# Swaps in an antibody Fv against a Domibacillus thioredoxin family protein

The target is a thioredoxin family protein from Domibacillus: MKTVESILEYTAKPKSALYVYTSMCGTCQVAGKMLDVVEAMNTDVPLQRININYYEEIAHRFEIESVPCLLLFEQSVLKKKIYAFQSVPYIYEEIRSL

Starting Fv, numbered sequentially along each chain: VH: DVQLQESGPSLVKPSQTLSLTCSVTGDSVANDIWSWIRKFPGNRLEYMGFVFSPDYAFYNPSLKSRISITRDTSKNQYYLDLNSVTTEDTATYYCANGVLEYWGQGTLVTVSA VL: DIVLTQSPATLSVTPGNSVSLSCRASQSVSNAVHWYQQKSHESPRLLIKYASTLLSGIPSRFSGSGSGTDFTLSINSVETEDFGMYFCQQSYNDLFTFGGGTKLEIK

Backbone model:
Amino acid sequence: MKTVESILEYTAKPKSALYVYTSMCGTCQVAGKMLDVVEAMNTDVPLQRININYYEEIAHRFEIESVPCLLLFEQSVLKKKIYAFQSVPYIYEEIRSL
Amino acid sequence: DVQLQESGPSLVKPSQTLSLTCSVTGDSVANDIWSWIRKFPGNRLEYMGFVFSPDYAFYNPSLKSRISITRDTSKNQYYLDLNSVTTEDTATYYCANGVLEYWGQGTLVTVSA
Amino acid sequence: DIVLTQSPATLSVTPGNSVSLSCRASQSVSNAVHWYQQKSHESPRLLIKYASTLLSGIPSRFSGSGSGTDFTLSINSVETEDFGMYFCQQSYNDLFTFGGGTKLEIK
């Protein structure tokens, strides 16, 4: 994904997860590793990652207050914003139960 | 409808390895995160760890040198191995999924000479 | 480790009365506290997840509240089937921990 339009097209899928991070963010590195683990599991929900520094319009549109942030969509509707990633079992269950 | 059932010995001698099996029905072992929990005499619950892929498991640091949790997707089972047991490992052992919603019935394991 | 302290250790109640069970965490755990009931010779049964979400099939007389360090399980109009052990559990990190439990018994 390289444009705001392509990101919005992605969120129009039946179900999608969008991970929002920034460079030089220690908590984002931890959250990203948790998502690497979740991606190794078989879920029916696609996951994409964006560096918010290149997509300020996305931050405004979804009212993203901080990073790391995981956004869960159903057919363009934002269903959940997750800032506290808690544990691997938590994130896995949130994604797969979307 | 996910169901879990523990199986294995009810008596293990000190210094041996405690080996338990959890049989899973209603879902594939490959599709979830799978946990072991134990309950000591006196009602204290201890989380032992989870497994979710051949390369990834989490273990309670208090057990880290003695514990292994593995899975076999072809048998739809996952396993607990606890090495070098003592009488302090006497407990009821439960298998459960990753968010601890589905539990097996539990199996009492006594460690005694 | 995140320590969960449950109080009281034992709570005696006459059926029909209401009770509250306390769980306190040694550090903030956001909403990541869950409540279980365990009756004799049974496995734990999840009642409440993420502080306040009642699981399907659990009677509406059960409710949960709290965030951060202080959490409460409430049972409105206790029924005889409610007696047993209650545990809280945190999932704020991968090392899940449990409280020591509260025994709910008939007065």

Structures and binding changes alike reflect a model's prediction of each variant's interface, not measurements.

## VH p.Asp32Glu

VH Asp32, in CDR-H1, lies against target Arg96 and forms a salt bridge with it, but also sits near the like charge of target Glu93. Lengthening it to glutamate is predicted to be tolerated, with no real change, so the starting design remains the incumbent. Glu32 keeps the salt bridge and the acidic neighbour, probably leaving attraction and repulsion in much the same balance.

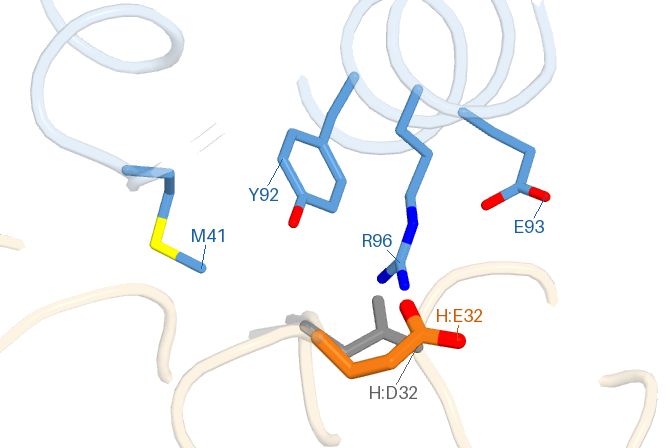
VH p.Asp32Glu, with the old side chain gray, the new one orange, and target Met41, Tyr92, Glu93 and Arg96 blue. Each close-up shows one of several predicted models, with close polar atoms joined by dashes; the discussion ignores those that don't recur across predictions.

## VH p.Asp32Asn and VL p.Ser91Gly

This mutant neutralizes the aspartate beside target Glu93 and Arg96 and trims VL Ser91, in CDR-L3, which grazes target Gln86 and Ser87. The pair is predicted to be strongly advantageous and becomes the incumbent. VH Asn32 only brushes target Tyr92, Glu93 and Arg96, while VL Gly91 keeps serine's faint contacts. Relief of repulsion may outweigh the lost salt bridge, or glycine may let its loop settle; the two effects cannot be separated here.

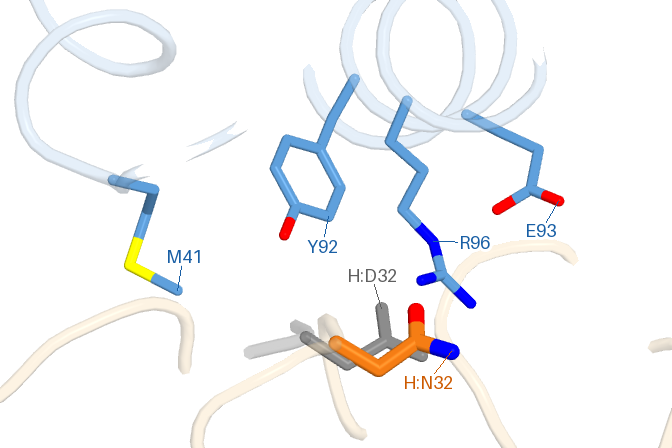
VH p.Asp32Asn beside target Met41, Tyr92, Glu93 and Arg96.

## VH p.Asn31Phe

In CDR-H1, VH Asn31 hydrogen-bonds through its backbone to target Tyr92 and Arg96. Phenylalanine here is predicted to be damaging and is dropped. The bond to target Tyr92 survives, but that to Arg96 does not. This loss may contribute, as may a rigid ring that finds no new packing.

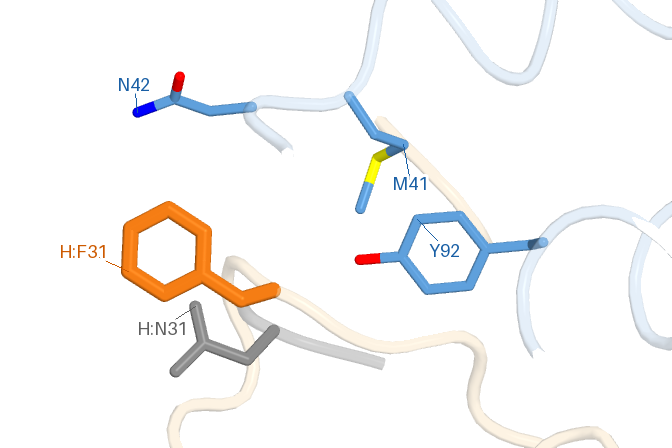
VH p.Asn31Phe near target Met41, Asn42 and Tyr92.

## VL p.Gly91Ser and VL p.Asp94His

Both swaps fall in CDR-L3, where Gly91 skims target Gln86 and Ser87, and Asp94 rests on target Ser87 and Val88, hydrogen-bonding to the latter's backbone. Together they are predicted to be severely damaging, and the incumbent stands. The mutant cannot be placed reliably on the target, so its contacts are unknown. Losing aspartate's hydrogen bond is one plausible cause.

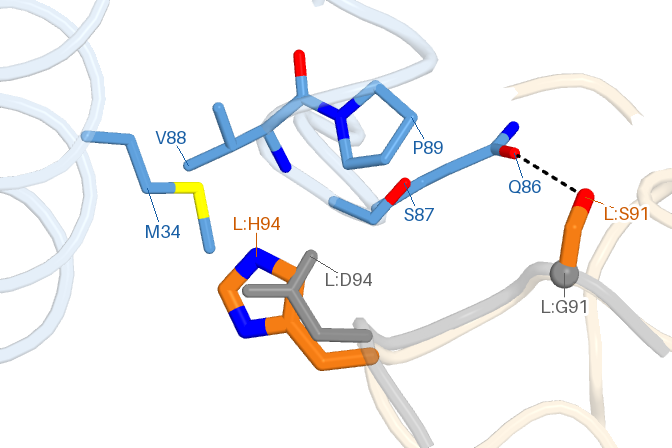
VL p.Asp94His and VL p.Gly91Ser with target Gln86, Ser87, Val88 and Pro89.

## VH p.Ile33Glu and VL p.Tyr92Met

VH Ile33, in CDR-H1, nestles against target Val88, Pro89 and Tyr92, whereas VL Tyr92, in CDR-L3, just reaches target Gln86 and Ser87. Predicted to be highly damaging, the mutant is discarded. No dependable binding arrangement emerges. A charge on that hydrophobic patch is likely costly, although the methionine may share responsibility.

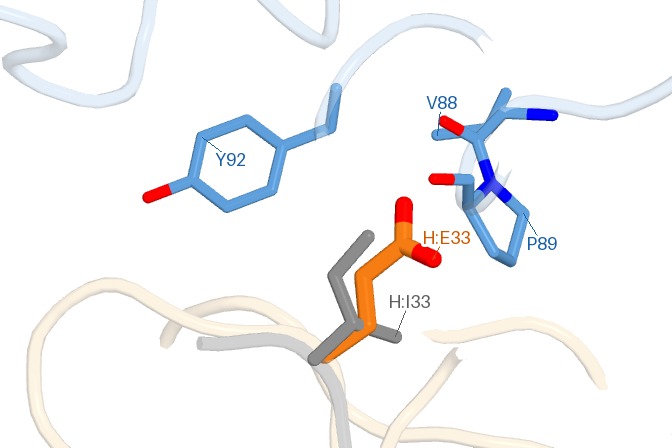
VH p.Ile33Glu laid onto the incumbent's pose, with target Val88, Pro89 and Tyr92.

## VL p.Gly91Arg and VL p.Tyr92Trp

These swaps enlarge two adjacent CDR-L3 residues that lightly touch target Gln86 and Ser87. The result is predicted to be very damaging, and neither is kept. VL Trp92 gains packing against target Ala84 and Gln86, while VL Arg91 makes only glancing contacts. Elsewhere, VH Asp27 loses its salt bridge to target Arg96, and VH Ile33 and Val99 lose packing on target Val88 and Pro89, respectively. The added bulk may lever VH out of position.

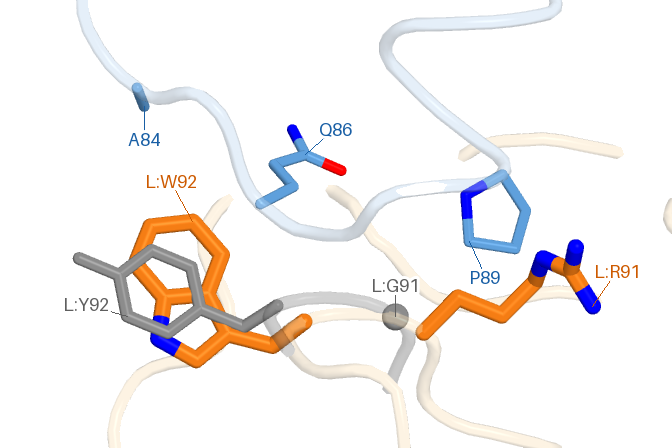
VL p.Tyr92Trp and VL p.Gly91Arg with target Ala84, Gln86 and Pro89.

## VL p.Tyr92Asn

A small amide replaces the ring of VL Tyr92, which has only marginal contact with target Gln86 and Ser87. This swap is predicted to be advantageous and joins the incumbent. VL Asn92 itself hardly meets target Gln86, but its neighbour VL Asn93 gains a backbone-to-backbone hydrogen bond with that residue. The smaller side chain probably lets the two main chains align.

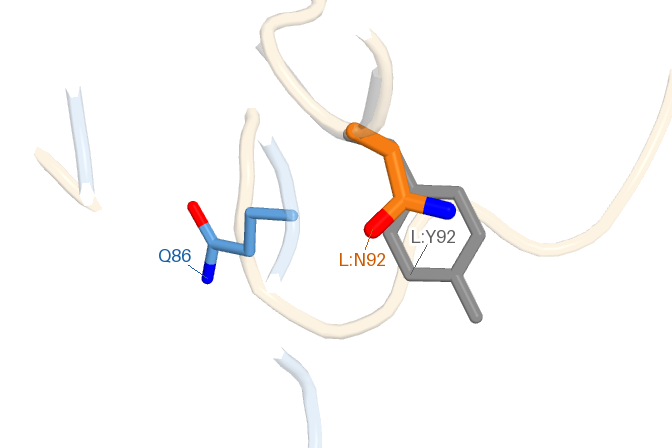
VL p.Tyr92Asn next to target Gln86.

## VH p.Phe52Lys and VL p.Asn31Asp

VH Phe52, in CDR-H2, covers target Val37 and Met41, and VL Asn31, in CDR-L1, hydrogen-bonds to target Gln86. Charging both positions is predicted to be damaging, so the incumbent stays.

Both new residues keep those contacts, and VH Lys52 adds a hydrogen bond to the backbone of target Val37. VH Val99 and VL His34 gain contacts with target Tyr90, but VH Val99 loses its packing on target Pro89, as do VL Asp94 and Phe96 on target Ser87. The interface seems to shift, with the new hydrogen bonds failing to compensate.

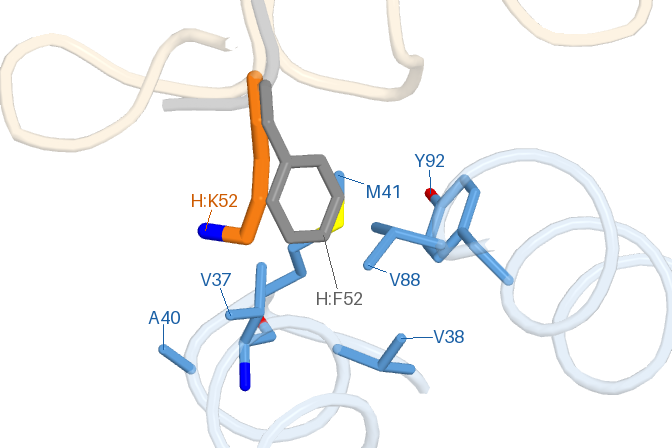
VH p.Phe52Lys among target residues including Val37, Met41 and Val88.

## VH p.Asn31Tyr and VL p.Gly91Ser

In the incumbent, the backbone of VH Asn31 bonds to target Tyr92, and VL Gly91 grazes target Gln86 and Ser87. This combination is predicted to be severely damaging and is set aside. VH Tyr31 lacks the bond, although VH Asn32 gains one to target Tyr92. VL Ser91 adds no contacts, while VH Val99 and VL Phe96 loosen from target Pro89 and Ser87, respectively. Either larger side chain could be disturbing the fit.

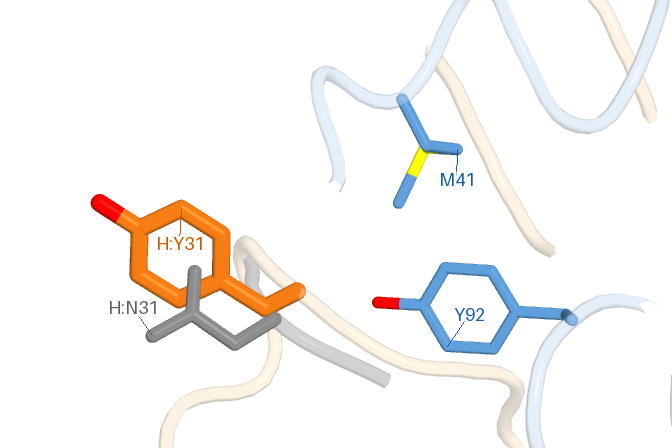
VH p.Asn31Tyr beside target Met41 and Tyr92.

## VH p.Ala30Ser and VL p.Phe96Gln

VH Ala30, in CDR-H1, scarcely reaches target Met41, while VL Phe96, in CDR-L3, presses on target Ser87 and Pro89. The swaps are predicted to be damaging and go no further. VH Ser30 stays peripheral, VL Gln96 merely brushes target Pro89, and VL Asp94 loses its packing on target Ser87. Aromatic rings sit well against proline, so the missing ring is the likelier cause, though it is not tested alone.

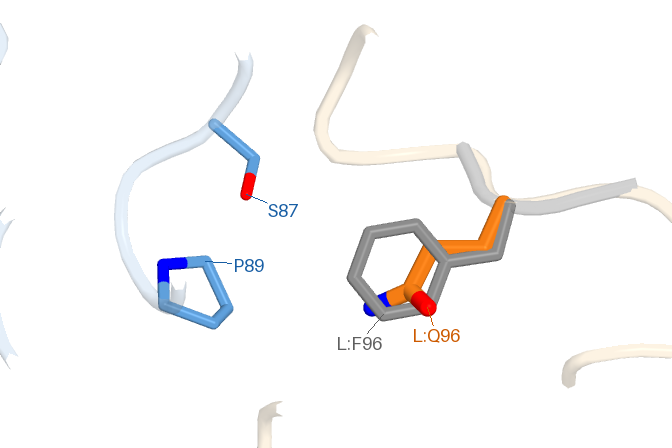
VL p.Phe96Gln with target Ser87 and Pro89.

## VH p.Asn31Arg

Arginine replaces VH Asn31, whose backbone bonds to target Tyr92. The swap is predicted to be tolerated without gain, leaving the incumbent unchanged. The bond persists, as it does with phenylalanine, so it cannot explain their different outcomes. A flexible polar side chain may be easier to accommodate here than a ring.

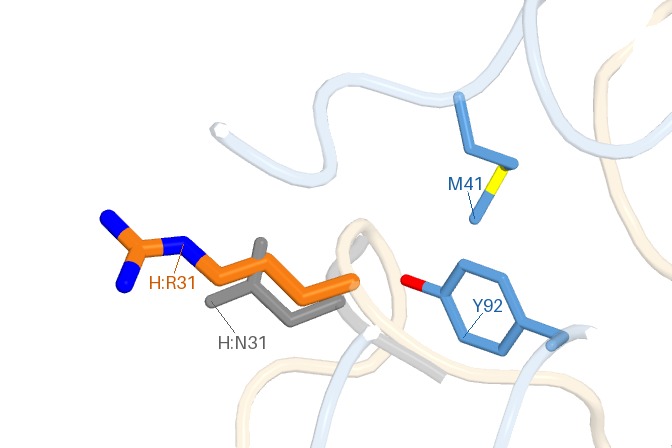
VH p.Asn31Arg near target Met41 and Tyr92.

## VL p.Gly91Leu

This mutant adds a branched side chain at VL Gly91, which skims target Gln86 and Ser87. It is predicted to be strongly damaging, and glycine stays. Leucine makes the same faint contacts, while VL Asp94 and Phe96 both lose packing on target Ser87. Bulk here probably distorts CDR-L3 and displaces the residues that grip the target.

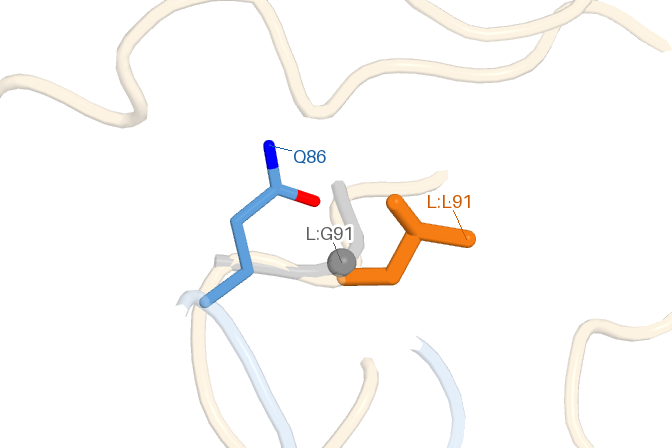
VL p.Gly91Leu with target Gln86.

## VL p.Asp94Arg

The swap reverses the charge of VL Asp94, which lies against target Ser87 and Val88 and hydrogen-bonds to the Val88 backbone. Arginine is predicted to be severely damaging and is rejected. The modelled complex is too uncertain to yield contacts. A short carboxylate can accept a hydrogen bond from a backbone amide, a role that arginine's long donor side chain presumably cannot fill.

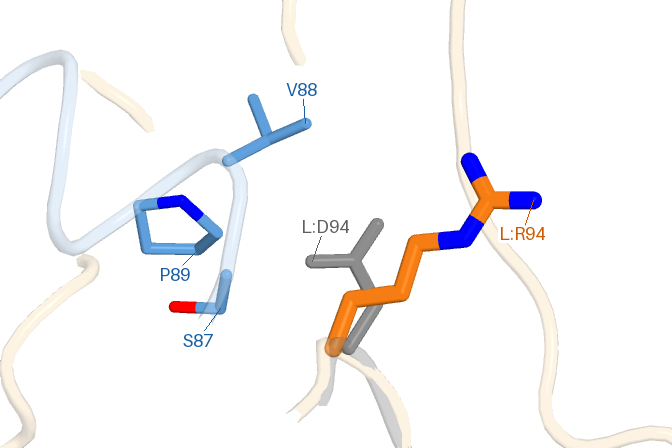
VL p.Asp94Arg laid onto the incumbent's pose, with target Ser87, Val88 and Pro89.

## VH p.Phe52Leu

VH Phe52 rests its ring on target Val37 and Met41. Leucine in its place is predicted to be advantageous, making this mutant the incumbent. It meets the same two residues, so the contacts alone do not explain the gain. A smaller aliphatic group may fit this hydrophobic surface more comfortably.

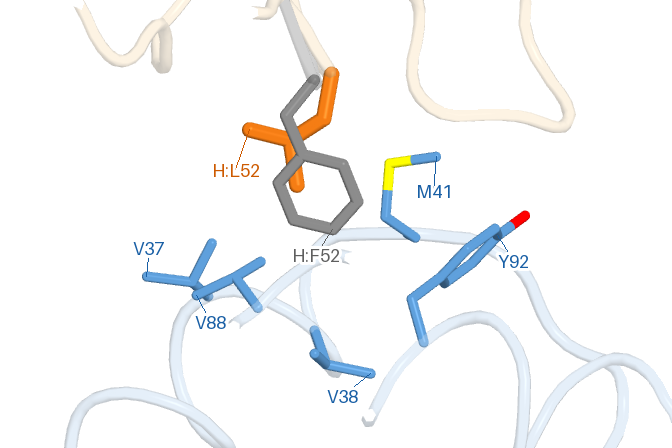
VH p.Phe52Leu among target Val37, Val38, Met41, Val88 and Tyr92.

## VH p.Leu52Phe and VL p.Ser30Leu

VH Leu52, against target Val37 and Met41, reverts to phenylalanine, while leucine replaces VL Ser30, a CDR-L1 residue just touching target Ala84. The pair is predicted to be highly damaging, and the incumbent holds. Neither position changes partners. The reversion presumably gives back the earlier gain, and VL Leu30 may add a cost that the contacts do not reveal.

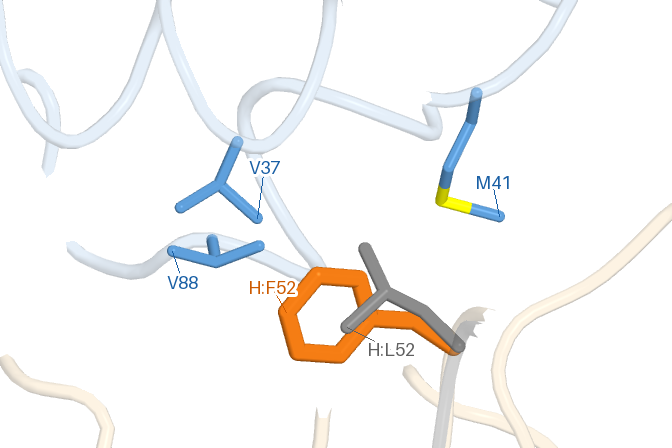
VH p.Leu52Phe beside target Val37, Met41 and Val88.

## VH p.Asn31Phe and VL p.Tyr50Val

VH Asn31 makes its backbone bond to target Tyr92, and VL Tyr50, in CDR-L2, leans on target Tyr90. Swapping both is predicted to be very damaging, so neither is adopted. The mutant has no trustworthy placement. VH Phe31 is already unfavourable alone in an earlier design, and removing the tyrosine-to-tyrosine packing may compound that.

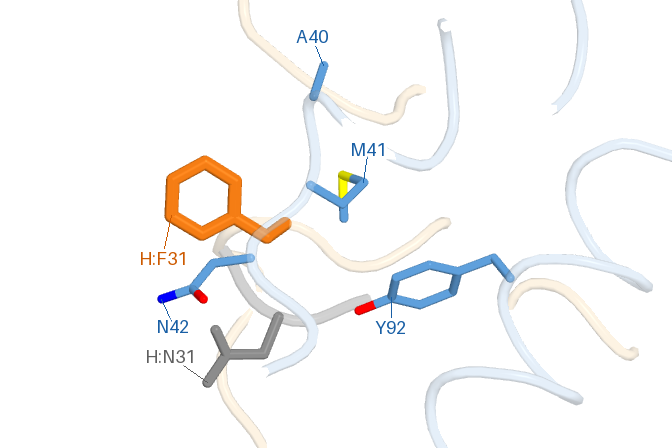
VH p.Asn31Phe laid onto the incumbent's pose, with target Ala40, Met41, Asn42 and Tyr92.

## VL p.Gly91Leu in the VH Leu52 background

VL Gly91, still in light contact with target Gln86 and Ser87, becomes leucine in a design now carrying VH Leu52. The swap is predicted to be damaging and is not retained. VL Leu91 gains no contacts, and VL Phe96 again loses packing on target Ser87, consistent with crowding within the loop.

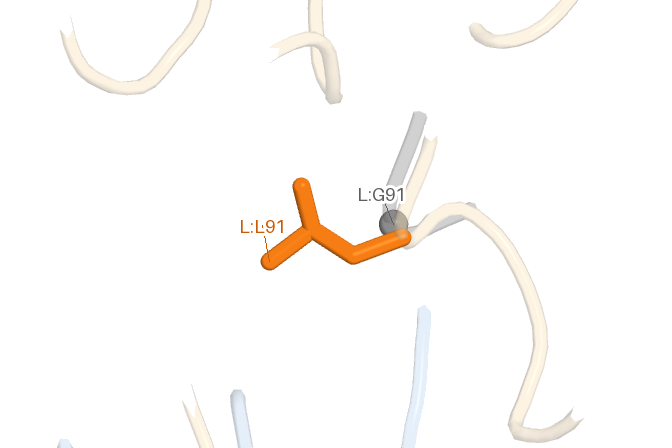
VL p.Gly91Leu, with no target residue close enough to be drawn.

## VH p.Asp32Asn, VH p.Phe52Leu, VL p.Ser91Gly and VL p.Tyr92Asn together

The best design carries these four swaps, which together are predicted to be strongly advantageous over the start, with a confidently modelled interface.

Final sequence: VH: DVQLQESGPSLVKPSQTLSLTCSVTGDSVANNIWSWIRKFPGNRLEYMGFVLSPDYAFYNPSLKSRISITRDTSKNQYYLDLNSVTTEDTATYYCANGVLEYWGQGTLVTVSA VL: DIVLTQSPATLSVTPGNSVSLSCRASQSVSNAVHWYQQKSHESPRLLIKYASTLLSGIPSRFSGSGSGTDFTLSINSVETEDFGMYFCQQGNNDLFTFGGGTKLEIK

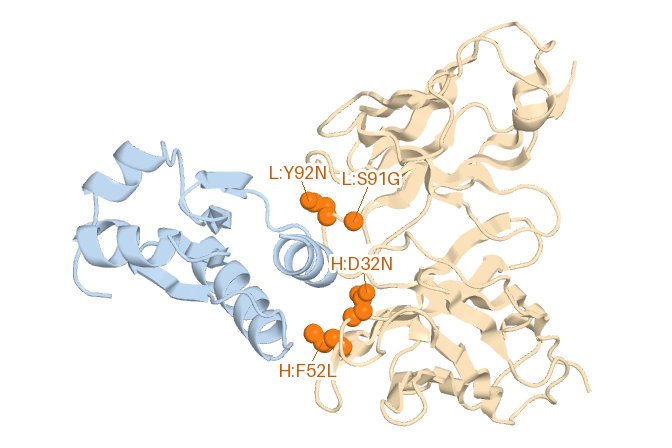
The final complex, with the target pale blue, the binder pale orange and side chains that differ from the start as orange spheres.

## What this target wants from a binder

The predictions favour hydrophobic cover for target Val88 and Pro89, shared among VH Ile33, Phe50 and Val99 and VL Phe96. VL Tyr50 supplies a ring against target Tyr90. Over target Val37 and Met41, leucine is preferred to phenylalanine at VH 52.

The favoured hydrogen bonds largely involve main-chain atoms: VL Asp94 offers a short acceptor to the backbone of target Val88, VL Asn93 pairs backbones with target Gln86, and the VH Asn31 backbone meets target Tyr92. VL Asn31 also bonds to target Gln86. Around these contacts, the best design has small, neutral residues, with glycine at VL 91 and asparagine at VL 92 and VH 32.

The predictions argue against bulk at VL 91, arginine at VL 94 and phenylalanine at VH 31. Paired swaps also caution, less conclusively, against charge at VH 33 or VH 52 and against removing the rings at VL 50 and VL 96. Extra contacts are not expected to help when they cost packing on target Ser87, Val88 and Pro89.